The target is a FAS1 domain-containing protein, possibly a single domain of a longer chain. Its binding site spans helices, strands and loops, combining a nonpolar patch with charged side chains and exposed backbone.

Target sequence: MMEKEPDIVDIAASNGNFNTLVAAVTAAGLVDTLKSEGPFTVFAPTDAAFAALPAGTVDSLLLPENKDQLVAILTYHVVPGAVTSDQLAGQRLSVATVNGANVHIDGRNGVKVEDSNVTTADIIASNGVIHVIDAVLLP

Starting minibinder, 82 residues: SNYLNSLEFKRRNAKDLVMMLRGIIKEKEKEGGPYDEIFYKMFKRFLKNLKNYLKAGVDSEEVKKMIKKLKEKIKEYEKSQQ

Backbone model:
């Protein structure tokens, strides 16, 4: 049997810096959706980015009654298509997310997505691209 | 124009978006409850974005089918609020 290359969820789950993101994706019921064929791009907040949210915010979003809010937030981190940092370099863009709302990306001095910075770009998955960000994107 | 604005990129993105919307809708429908205002607002944005793909020249039956589905879900929510 041939080994399957890791998808976006596999990479996030195997990396020690995305435990909160993986828990959130699981609670939102988005694991299978994010394992789909793609390609798509995920702006992945680190555990430190989640910890910078006001105390209790993550715990609240993980409650079953807040699942729709969690889906809305998580889908704001996903754009259709494989978008690499070199395609963003030198540009200012407004890009529709899977949430339906746009994120504003500024690639003219590193890559900034809304108020968050891409700290590690272009992690290639079998079904897309991961860019690590230092703050959670809020629609 | 650059690749991010190309028709080729838009066609691929529309297909990816429809696939992801199907997954999101399927997961929400497992709950069996009515759609809430959060999903209503998301469906309206999805509809706007998919219509923009058609206007840009993405001629996709998958996009047209999802537009019809979204219109139905939006009508269901609006009717439930009357």
């Amino acid at each position: 049997m041939m080994e399957k290359e890791p998808d976006i969820v596999d990479i996030a789950a195997s990396n020690g810096n995305f435990n909160t993101l993986v828990a959130a994706v699981t609670a939102a019921g988005l694991v299978d959706t994010l394992k789909s064929e793609g390609p798509f791009t995920v702006f992945a907040p680190t555990d430190a980015a989640f910890a910078a949210l006001p105390a209790g915010t993550v715990d609240s979003l993980l409650l079953p009654e807040n699942k729709d809010q969690l889906v809305a937030i998580l889908t704001y981190h996903v754009v259709p298509g494989a978008v690499t940092s070199d395609q963003l370099a030198g540009q200012r863009l407004s890009v529709a997310t899977v949430n339906g709302a746009n994120v504003h990306i500024d690639g003219r001095n590193g890559v900034k997505v809304e108020d968050s910075n891409v700290t590690t770009a272009d992690i290639i998955a079998s079904n897309g691209v991961i860019h690590v960000i230092d703050a959670v994107l809020l629609p | 124009s650059n690749y991010l604005n190309s028709l080729e990129f838009k066609r691929r993105n529309a297909k990816d978006l429809v696939m992801m919307l199907r997954g999101i809708i399927k997961e929400k429908e497992k709950e069996g409850g009515p759609y809430d205002e959060i999903f209503y607002k998301m469906f309206k944005r999805f509809l706007k974005n998919l219509k923009n793909y058609l206007k840009a020249g993405v001629d996709s039956e998958e996009v047209k089918k999802m537009i019809k589905k979204l219109k139905e879900k939006i009508k269901e929510y609006e009717k439930s609020q009357q």

The binder's first helix lies across target Thr33, Phe40, Val78, Pro80 and Val98. The end of that helix and the following loop meet target Lys67 and Asp68, and the second helix runs from there to target Asn99, Gly100 and Ala101. All structures here are predicted, and every effect comes from comparing computed interfaces, not from measurement. Each mutant of the binder is built on the current lead and judged against it.

The first mutant changes Arg45 to Tyr in the second helix, and computed binding goes down sharply. The arginine hydrogen-bonds to target Asn99 and rests against Gly100 and Ala101. With tyrosine, the model cannot place the binder reliably, perhaps because a rigid ring follows this surface less well than a long, flexible chain.

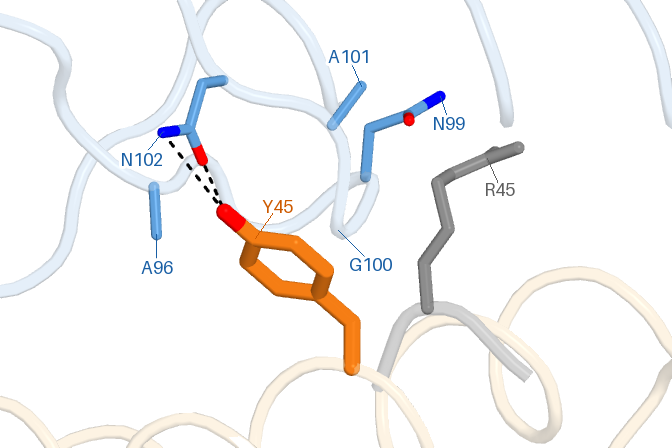
Arg45 to Tyr, with the old side chain in gray, the new one in orange, and target residues including Asn99, Gly100 and Ala101 in blue. Dashes in these pictures mark polar contacts in a single prediction; some don't hold up in repeat predictions, and the text doesn't count them.

Gly23 to Ser, in the first helix, is a predicted gain. Glycine only grazes target Thr33, whereas serine sits against it and forms a hydrogen bond. That small addition seems to outweigh the contact lost between binder Met19 and target Ser36. This mutant becomes the current lead.

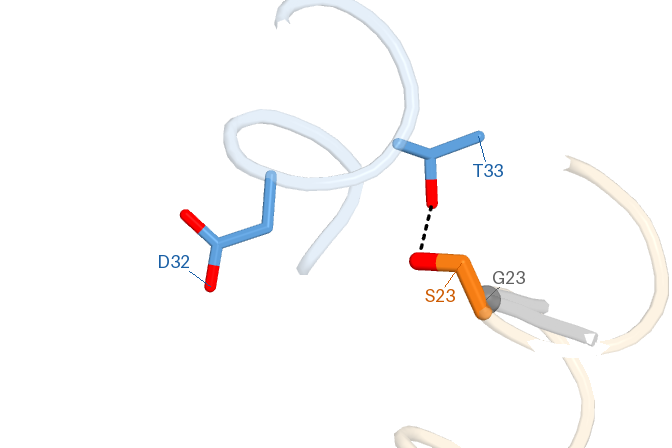
Gly23 to Ser, beside target Asp32 and Thr33.

Pairing Asn13 to Tyr with Arg45 to Ser is expected to reduce affinity greatly. In the first helix, tyrosine keeps the contact with target Pro80 and reaches Val95, but gives up a hydrogen bond to the Gly81 backbone. Serine appears too short to cover target Asn99 and Gly100 as arginine does, and the binder shifts on the surface. Either substitution could be responsible.

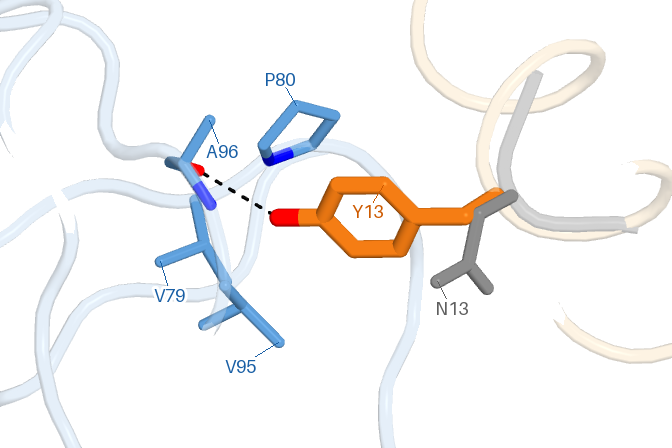
Asn13 to Tyr near target Pro80 and Val95, with the old binder superimposed on the new pose.

With Met20 to Ile, Glu31 to Gln and Phe39 to Met, the design is far less likely to bind, by the model. In the current lead, Met20 nestles among target Thr33, Phe40, Pro80 and Val98, Glu31 forms a salt bridge with target Lys67, and Phe39 covers target Asp68 and Val71. The mutant has no dependable bound arrangement, and the effects of altered packing and lost charge cannot be separated.

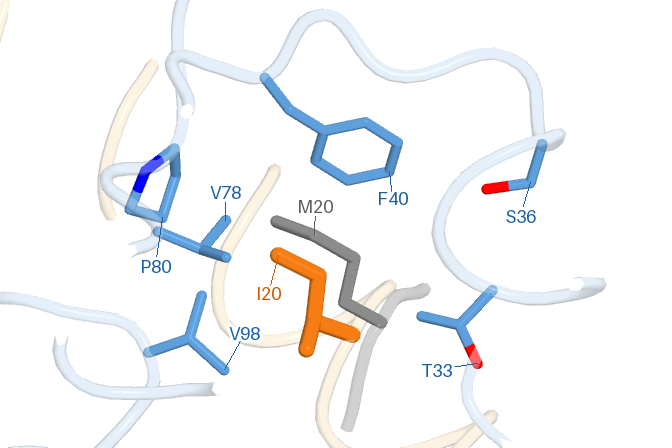
Met20 to Ile, among target Thr33, Phe40, Val78, Pro80 and Val98.

Asn2 to Thr, Met42 to Thr and Asn49 to Thr together send computed binding steeply down. Asn2, in the opening loop, normally hydrogen-bonds to target Gln91. In the second helix, Met42 touches target Ala72 and Asn49 bonds to the backbone of target Gly100. Threonine is short and branches close to the backbone, which can limit reach and destabilize a helix, but the predicted complex is too uncertain to show which change matters.

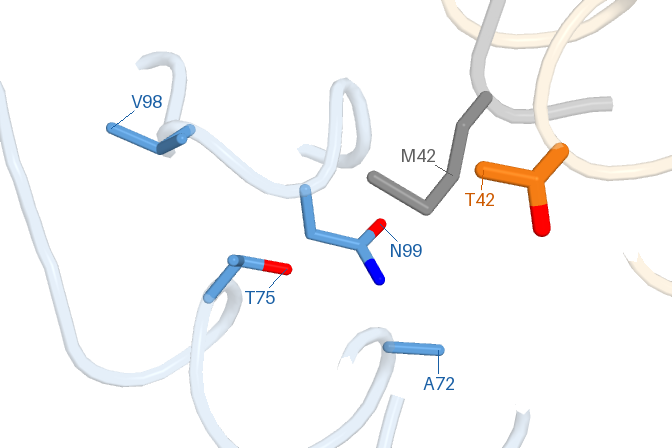
Met42 to Thr, near target Ala72, Thr75, Val98 and Asn99.

Met20 to Leu together with Ile38 to Phe gives a large predicted loss. Met20 occupies the nonpolar patch, while Ile38, early in the second helix, lies against target Asp68 and Gln69. Both substitutions preserve nonpolar character, yet the binder's placement becomes uncertain, which suggests that shape matters at one or both positions.

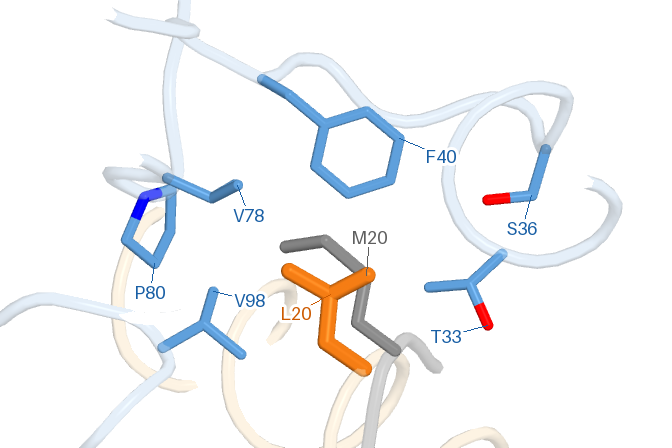
Met20 to Leu, facing target Thr33, Phe40, Val78, Pro80 and Val98.

A mutant carrying Phe9 to Tyr, Glu31 to Asp and Arg45 to Pro is much less likely to bind, by the model. It adds a hydroxyl to the ring beside target Gly81, shortens the acid that pairs with target Lys67, and removes the side chain bonded to target Asn99. No convincing complex emerges. Proline is a natural suspect because it disrupts helices, though it is not tested alone.

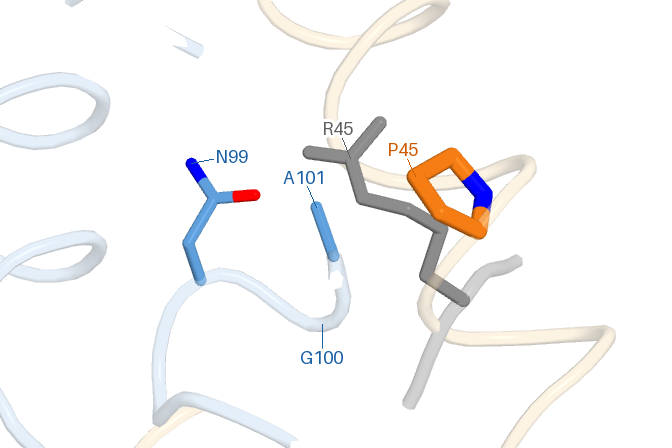
Arg45 to Pro, opposite target Asn99, Gly100 and Ala101.

Combining Asn13 to Asp, Ile38 to Tyr and Phe46 to Tyr is expected to reduce affinity markedly. Binder Tyr38 extends to target Ala72, and Tyr46, further along the second helix, adds a hydrogen bond to the backbone of target Val98. However, position 13 loses its bond to target Gly81, and binder Asp16 moves from target Gly38 and Pro39 to Pro80. A second acid so near Asp16 may unsettle the first helix, but the contacts do not clearly explain a loss this large.

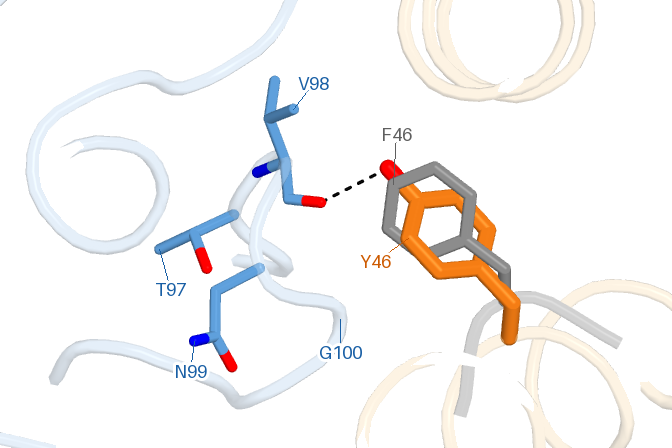
Phe46 to Tyr, alongside target Val98, Asn99 and Gly100.

With Phe9 to Leu, Leu17 to Arg and Ser23 to Asn, all in the first helix, computed binding goes down. Arg17 gains hydrogen bonds to the backbone of target Ala96 and Thr97 but abandons the leucine's contact with Val98. Leu9 no longer touches the target consistently, and Asn23 meets target Thr33 without the serine's hydrogen bond. The new polar contacts apparently fail to repay these combined losses.

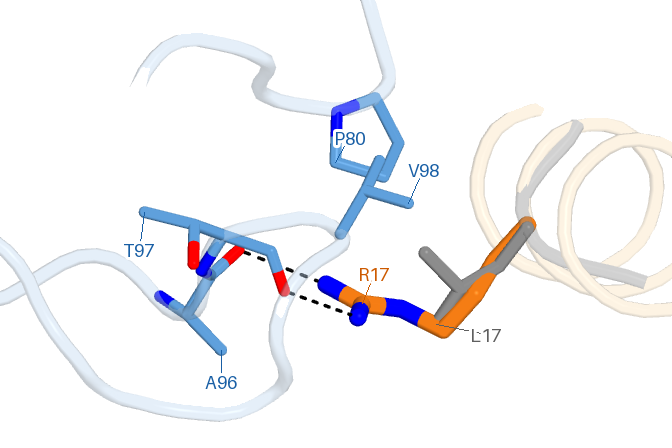
Leu17 to Arg, near target Pro80, Ala96, Thr97 and Val98.

Ile38 to Val on its own is a predicted loss. Valine, one carbon smaller, still touches target Asp68 but no longer reaches Gln69. No other contact changes, so the extra reach of isoleucine probably contributes here.

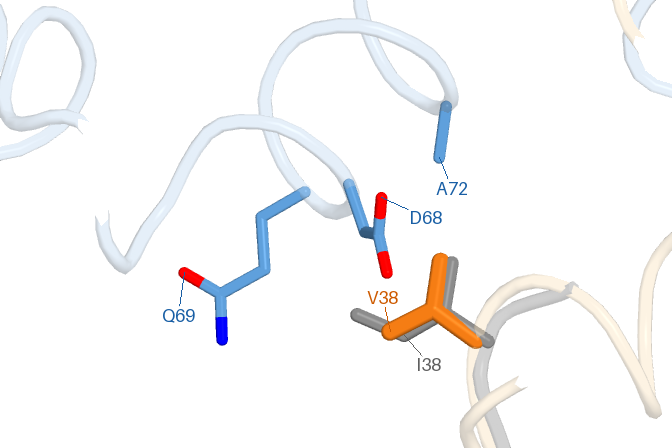
Ile38 to Val, next to target Asp68, Gln69 and Ala72.

Changing Lys28 to Gln, late in the first helix, makes binding far less likely in the model. The lysine lies against target Asp68 and forms a salt bridge with it. Neutral glutamine cannot supply that attraction, and the binder has no well-defined position. The positive charge may be especially useful because two binder acids, Glu31 and Asp36, also sit close to target Asp68.

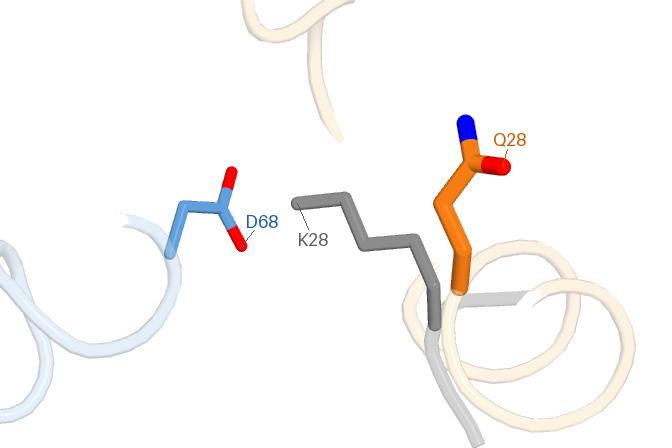
Lys28 to Gln beside target Asp68, with the mutant superimposed on the earlier design's pose.

Glu31 to Asn with Met42 to Lys produces a large predicted loss. The first substitution removes the charge that pairs with target Lys67, and the second puts a charge where methionine rests on nonpolar target Ala72. Either could be costly, and the model offers no trustworthy complex with which to tell them apart.

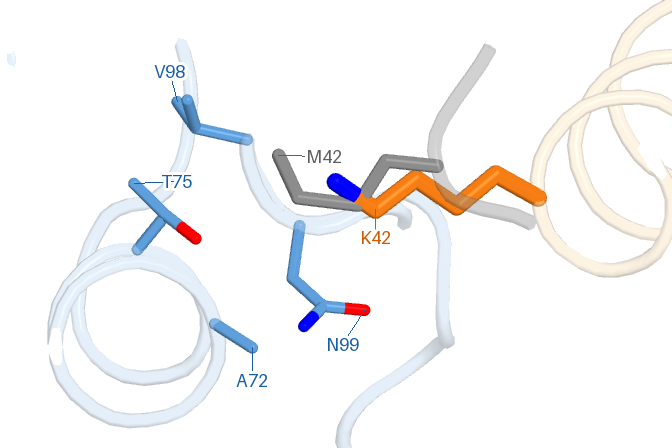
Met42 to Lys, near target Ala72, Thr75, Val98 and Asn99.

Asn49 to Ser is expected to reduce affinity substantially. The asparagine hydrogen-bonds to the backbone of target Gly100, and with serine the binder no longer docks reliably. Serine can form hydrogen bonds too, but is probably too short to span this gap.

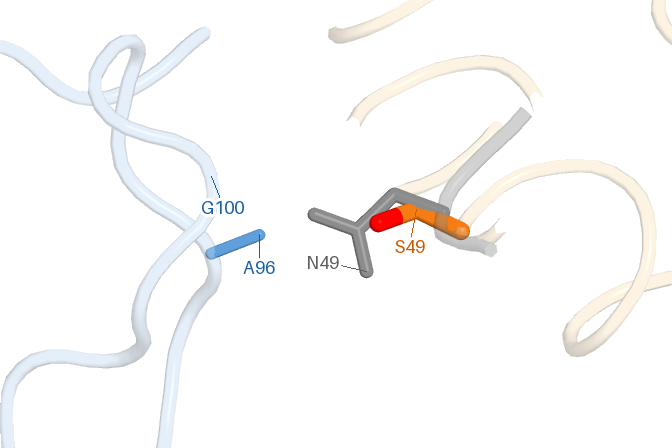
Asn49 to Ser, with target Ala96 and Gly100.

With Asp16 to Ala and Asp36 to Ser, computed binding goes up. In the loop between the helices, Asp36 holds a negative charge near target Asp68, and serine replaces that likely repulsion with a hydrogen bond. Ala16, a residue well suited to a helix, stays against target Gly38 while letting go of Pro39, and binder Phe9 gains contact with target Val83. Charge relief is a plausible explanation, though neither substitution is isolated. Both join Ser23 in the current lead.

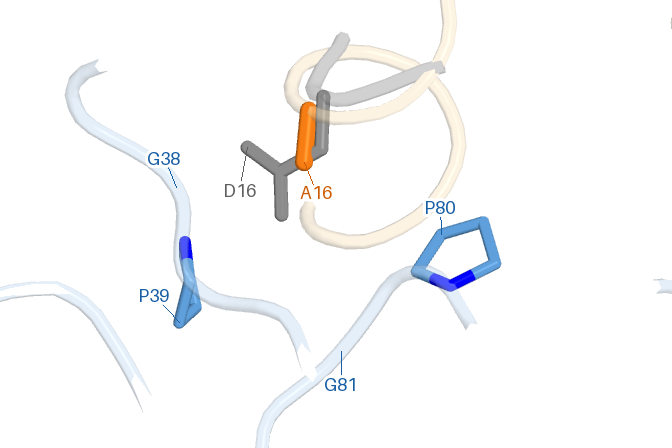
Asp16 to Ala, near target Gly38, Pro39, Pro80 and Gly81.

The combination of Asn13 to Ala, Lys28 to Arg and Phe46 to Asn is expected to enhance affinity. Asn46 trades the ring's contacts with target Asn99 and Gly100 for a hydrogen bond to the Val98 backbone. Tyrosine makes such a bond in an earlier, poorer mutant, so the bond alone guarantees nothing. Ala13 stays on target Pro80 without a hydrogen bond, and Arg28 keeps the positive charge but only brushes target Asp68.

Nearby packing also adjusts: binder Ile24 reaches target Leu30, Met42 moves from target Ala72 to Asn99, and Phe39 leaves target Val71. The gain cannot be assigned to any one substitution, and all three pass into the current lead.

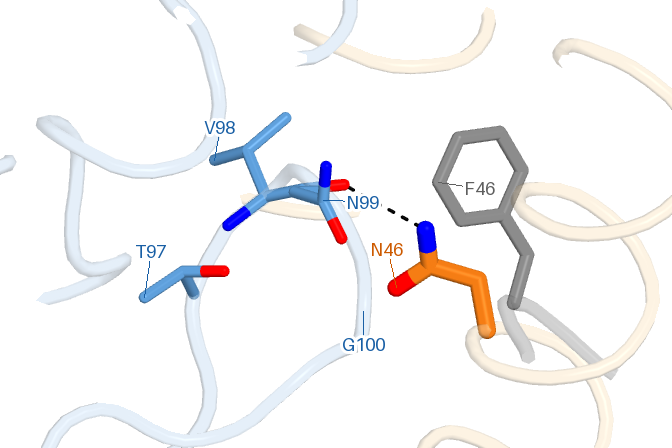
Phe46 to Asn, alongside target Thr97, Val98, Asn99 and Gly100.

Met20 to Phe with Arg28 to Lys leaves computed binding essentially unchanged. The ring keeps the methionine's contacts and adds target Leu30, Leu34 and Thr75, while lysine restores the salt bridge to target Asp68. Binder Ile24, however, loses touch with target Leu30 and Thr33, so the larger residue may partly take over surface that is already covered. Neither substitution is kept.

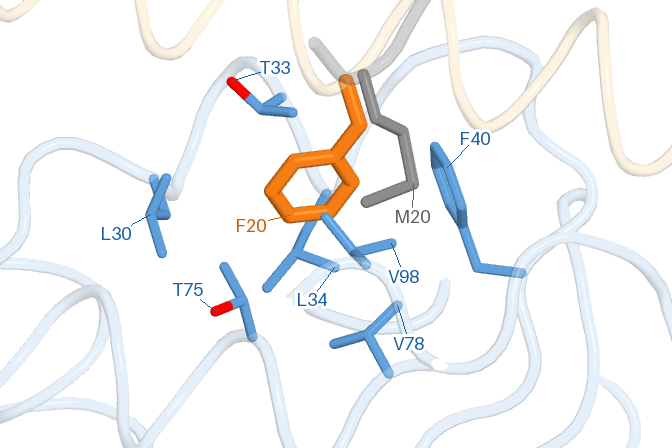
Met20 to Phe, among target Leu30, Thr33, Leu34, Phe40, Thr75, Val78 and Val98.

A mutant with Tyr3 to Leu and Arg45 to Met is about as likely to bind as the current lead, by the model. Either residue at loop position 3 touches target Gln87. Methionine loses the arginine's hydrogen bonds to target Asn99 but still lies along Gly100 and Ala101, and binder Asn46 picks up a bond to the Asn99 backbone. Set beside the tyrosine, serine and proline mutants, this suggests that length and flexibility matter more than charge at position 45, although the surrounding sequences differ. The current lead stands.

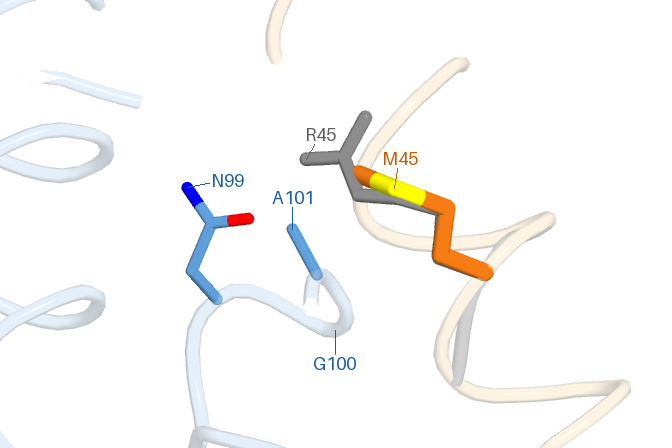
Arg45 to Met, opposite target Asn99, Gly100 and Ala101.

Tyr3 to His, Ser23 to Leu and Met42 to Thr together bring no clear predicted change. His3 still meets target Gln87, Leu23 rests on target Thr33 without a hydrogen bond, and Thr42 only skims target Val98 and Asn99. Binder Met19 also loses contact with target Glu37. Packing may stand in for the bond at position 23, and methionine appears dispensable at 42 in this setting. These substitutions are not carried forward.

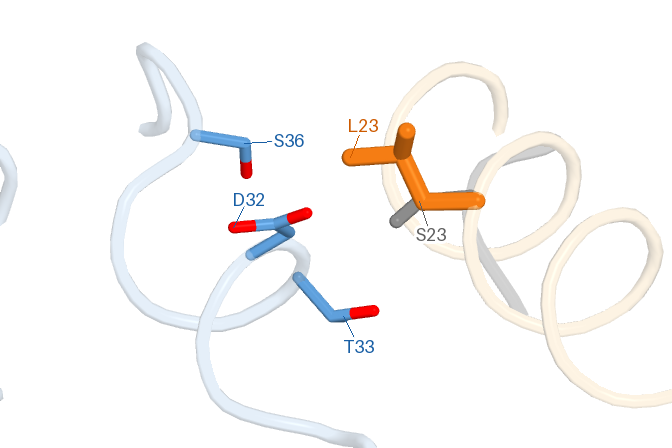
Ser23 to Leu, beside target Asp32, Thr33 and Ser36.

The best design overall carries Asn13 to Ala, Asp16 to Ala, Gly23 to Ser, Lys28 to Arg, Asp36 to Ser and Phe46 to Asn. It shows a large predicted gain over the start, and its interface is modelled with confidence.

Final sequence: SNYLNSLEFKRRAAKALVMMLRSIIKEREKEGGPYSEIFYKMFKRNLKNLKNYLKAGVDSEEVKKMIKKLKEKIKEYEKSQQ

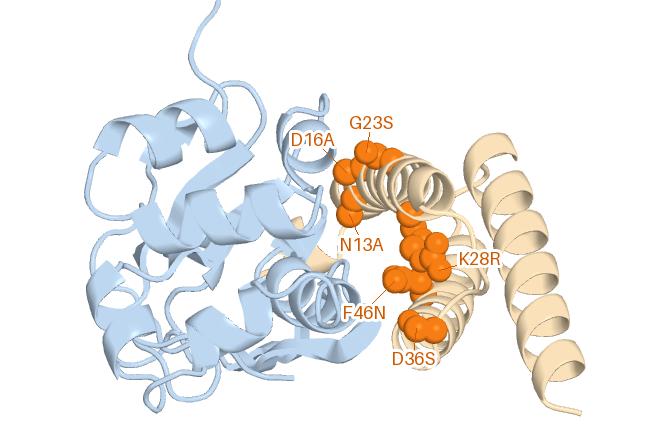
The whole final complex, with the target in pale blue, the binder in pale orange, and side chains that differ from the start as orange spheres.

For this target, the predictions favor a first helix that lays nonpolar Leu17, Met20 and Ile24 across target Leu30, Thr33, Phe40, Val78, Pro80 and Val98. Phenylalanine appears tolerable at binder position 20, whereas isoleucine and leucine occur only in combinations with large predicted losses. Alanine suits positions 13 and 16 in the combinations tried, and position 23 does better with a side chain that reaches target Thr33 than with glycine.

Around target Lys67 and Asp68, the model prefers a binder with a positive residue at 28, a neutral hydrogen-bonding residue at 36 and isoleucine at 38. Glu31 is best retained, although it is never varied alone. Along target Val98 to Ala101, the favored binder has a long, flexible side chain at 45 and asparagines at 46 and 49 that reach the exposed backbone. The clearest things to avoid, by these predictions, are neutralizing position 28, shortening 38 or 49, and placing a rigid ring at 45.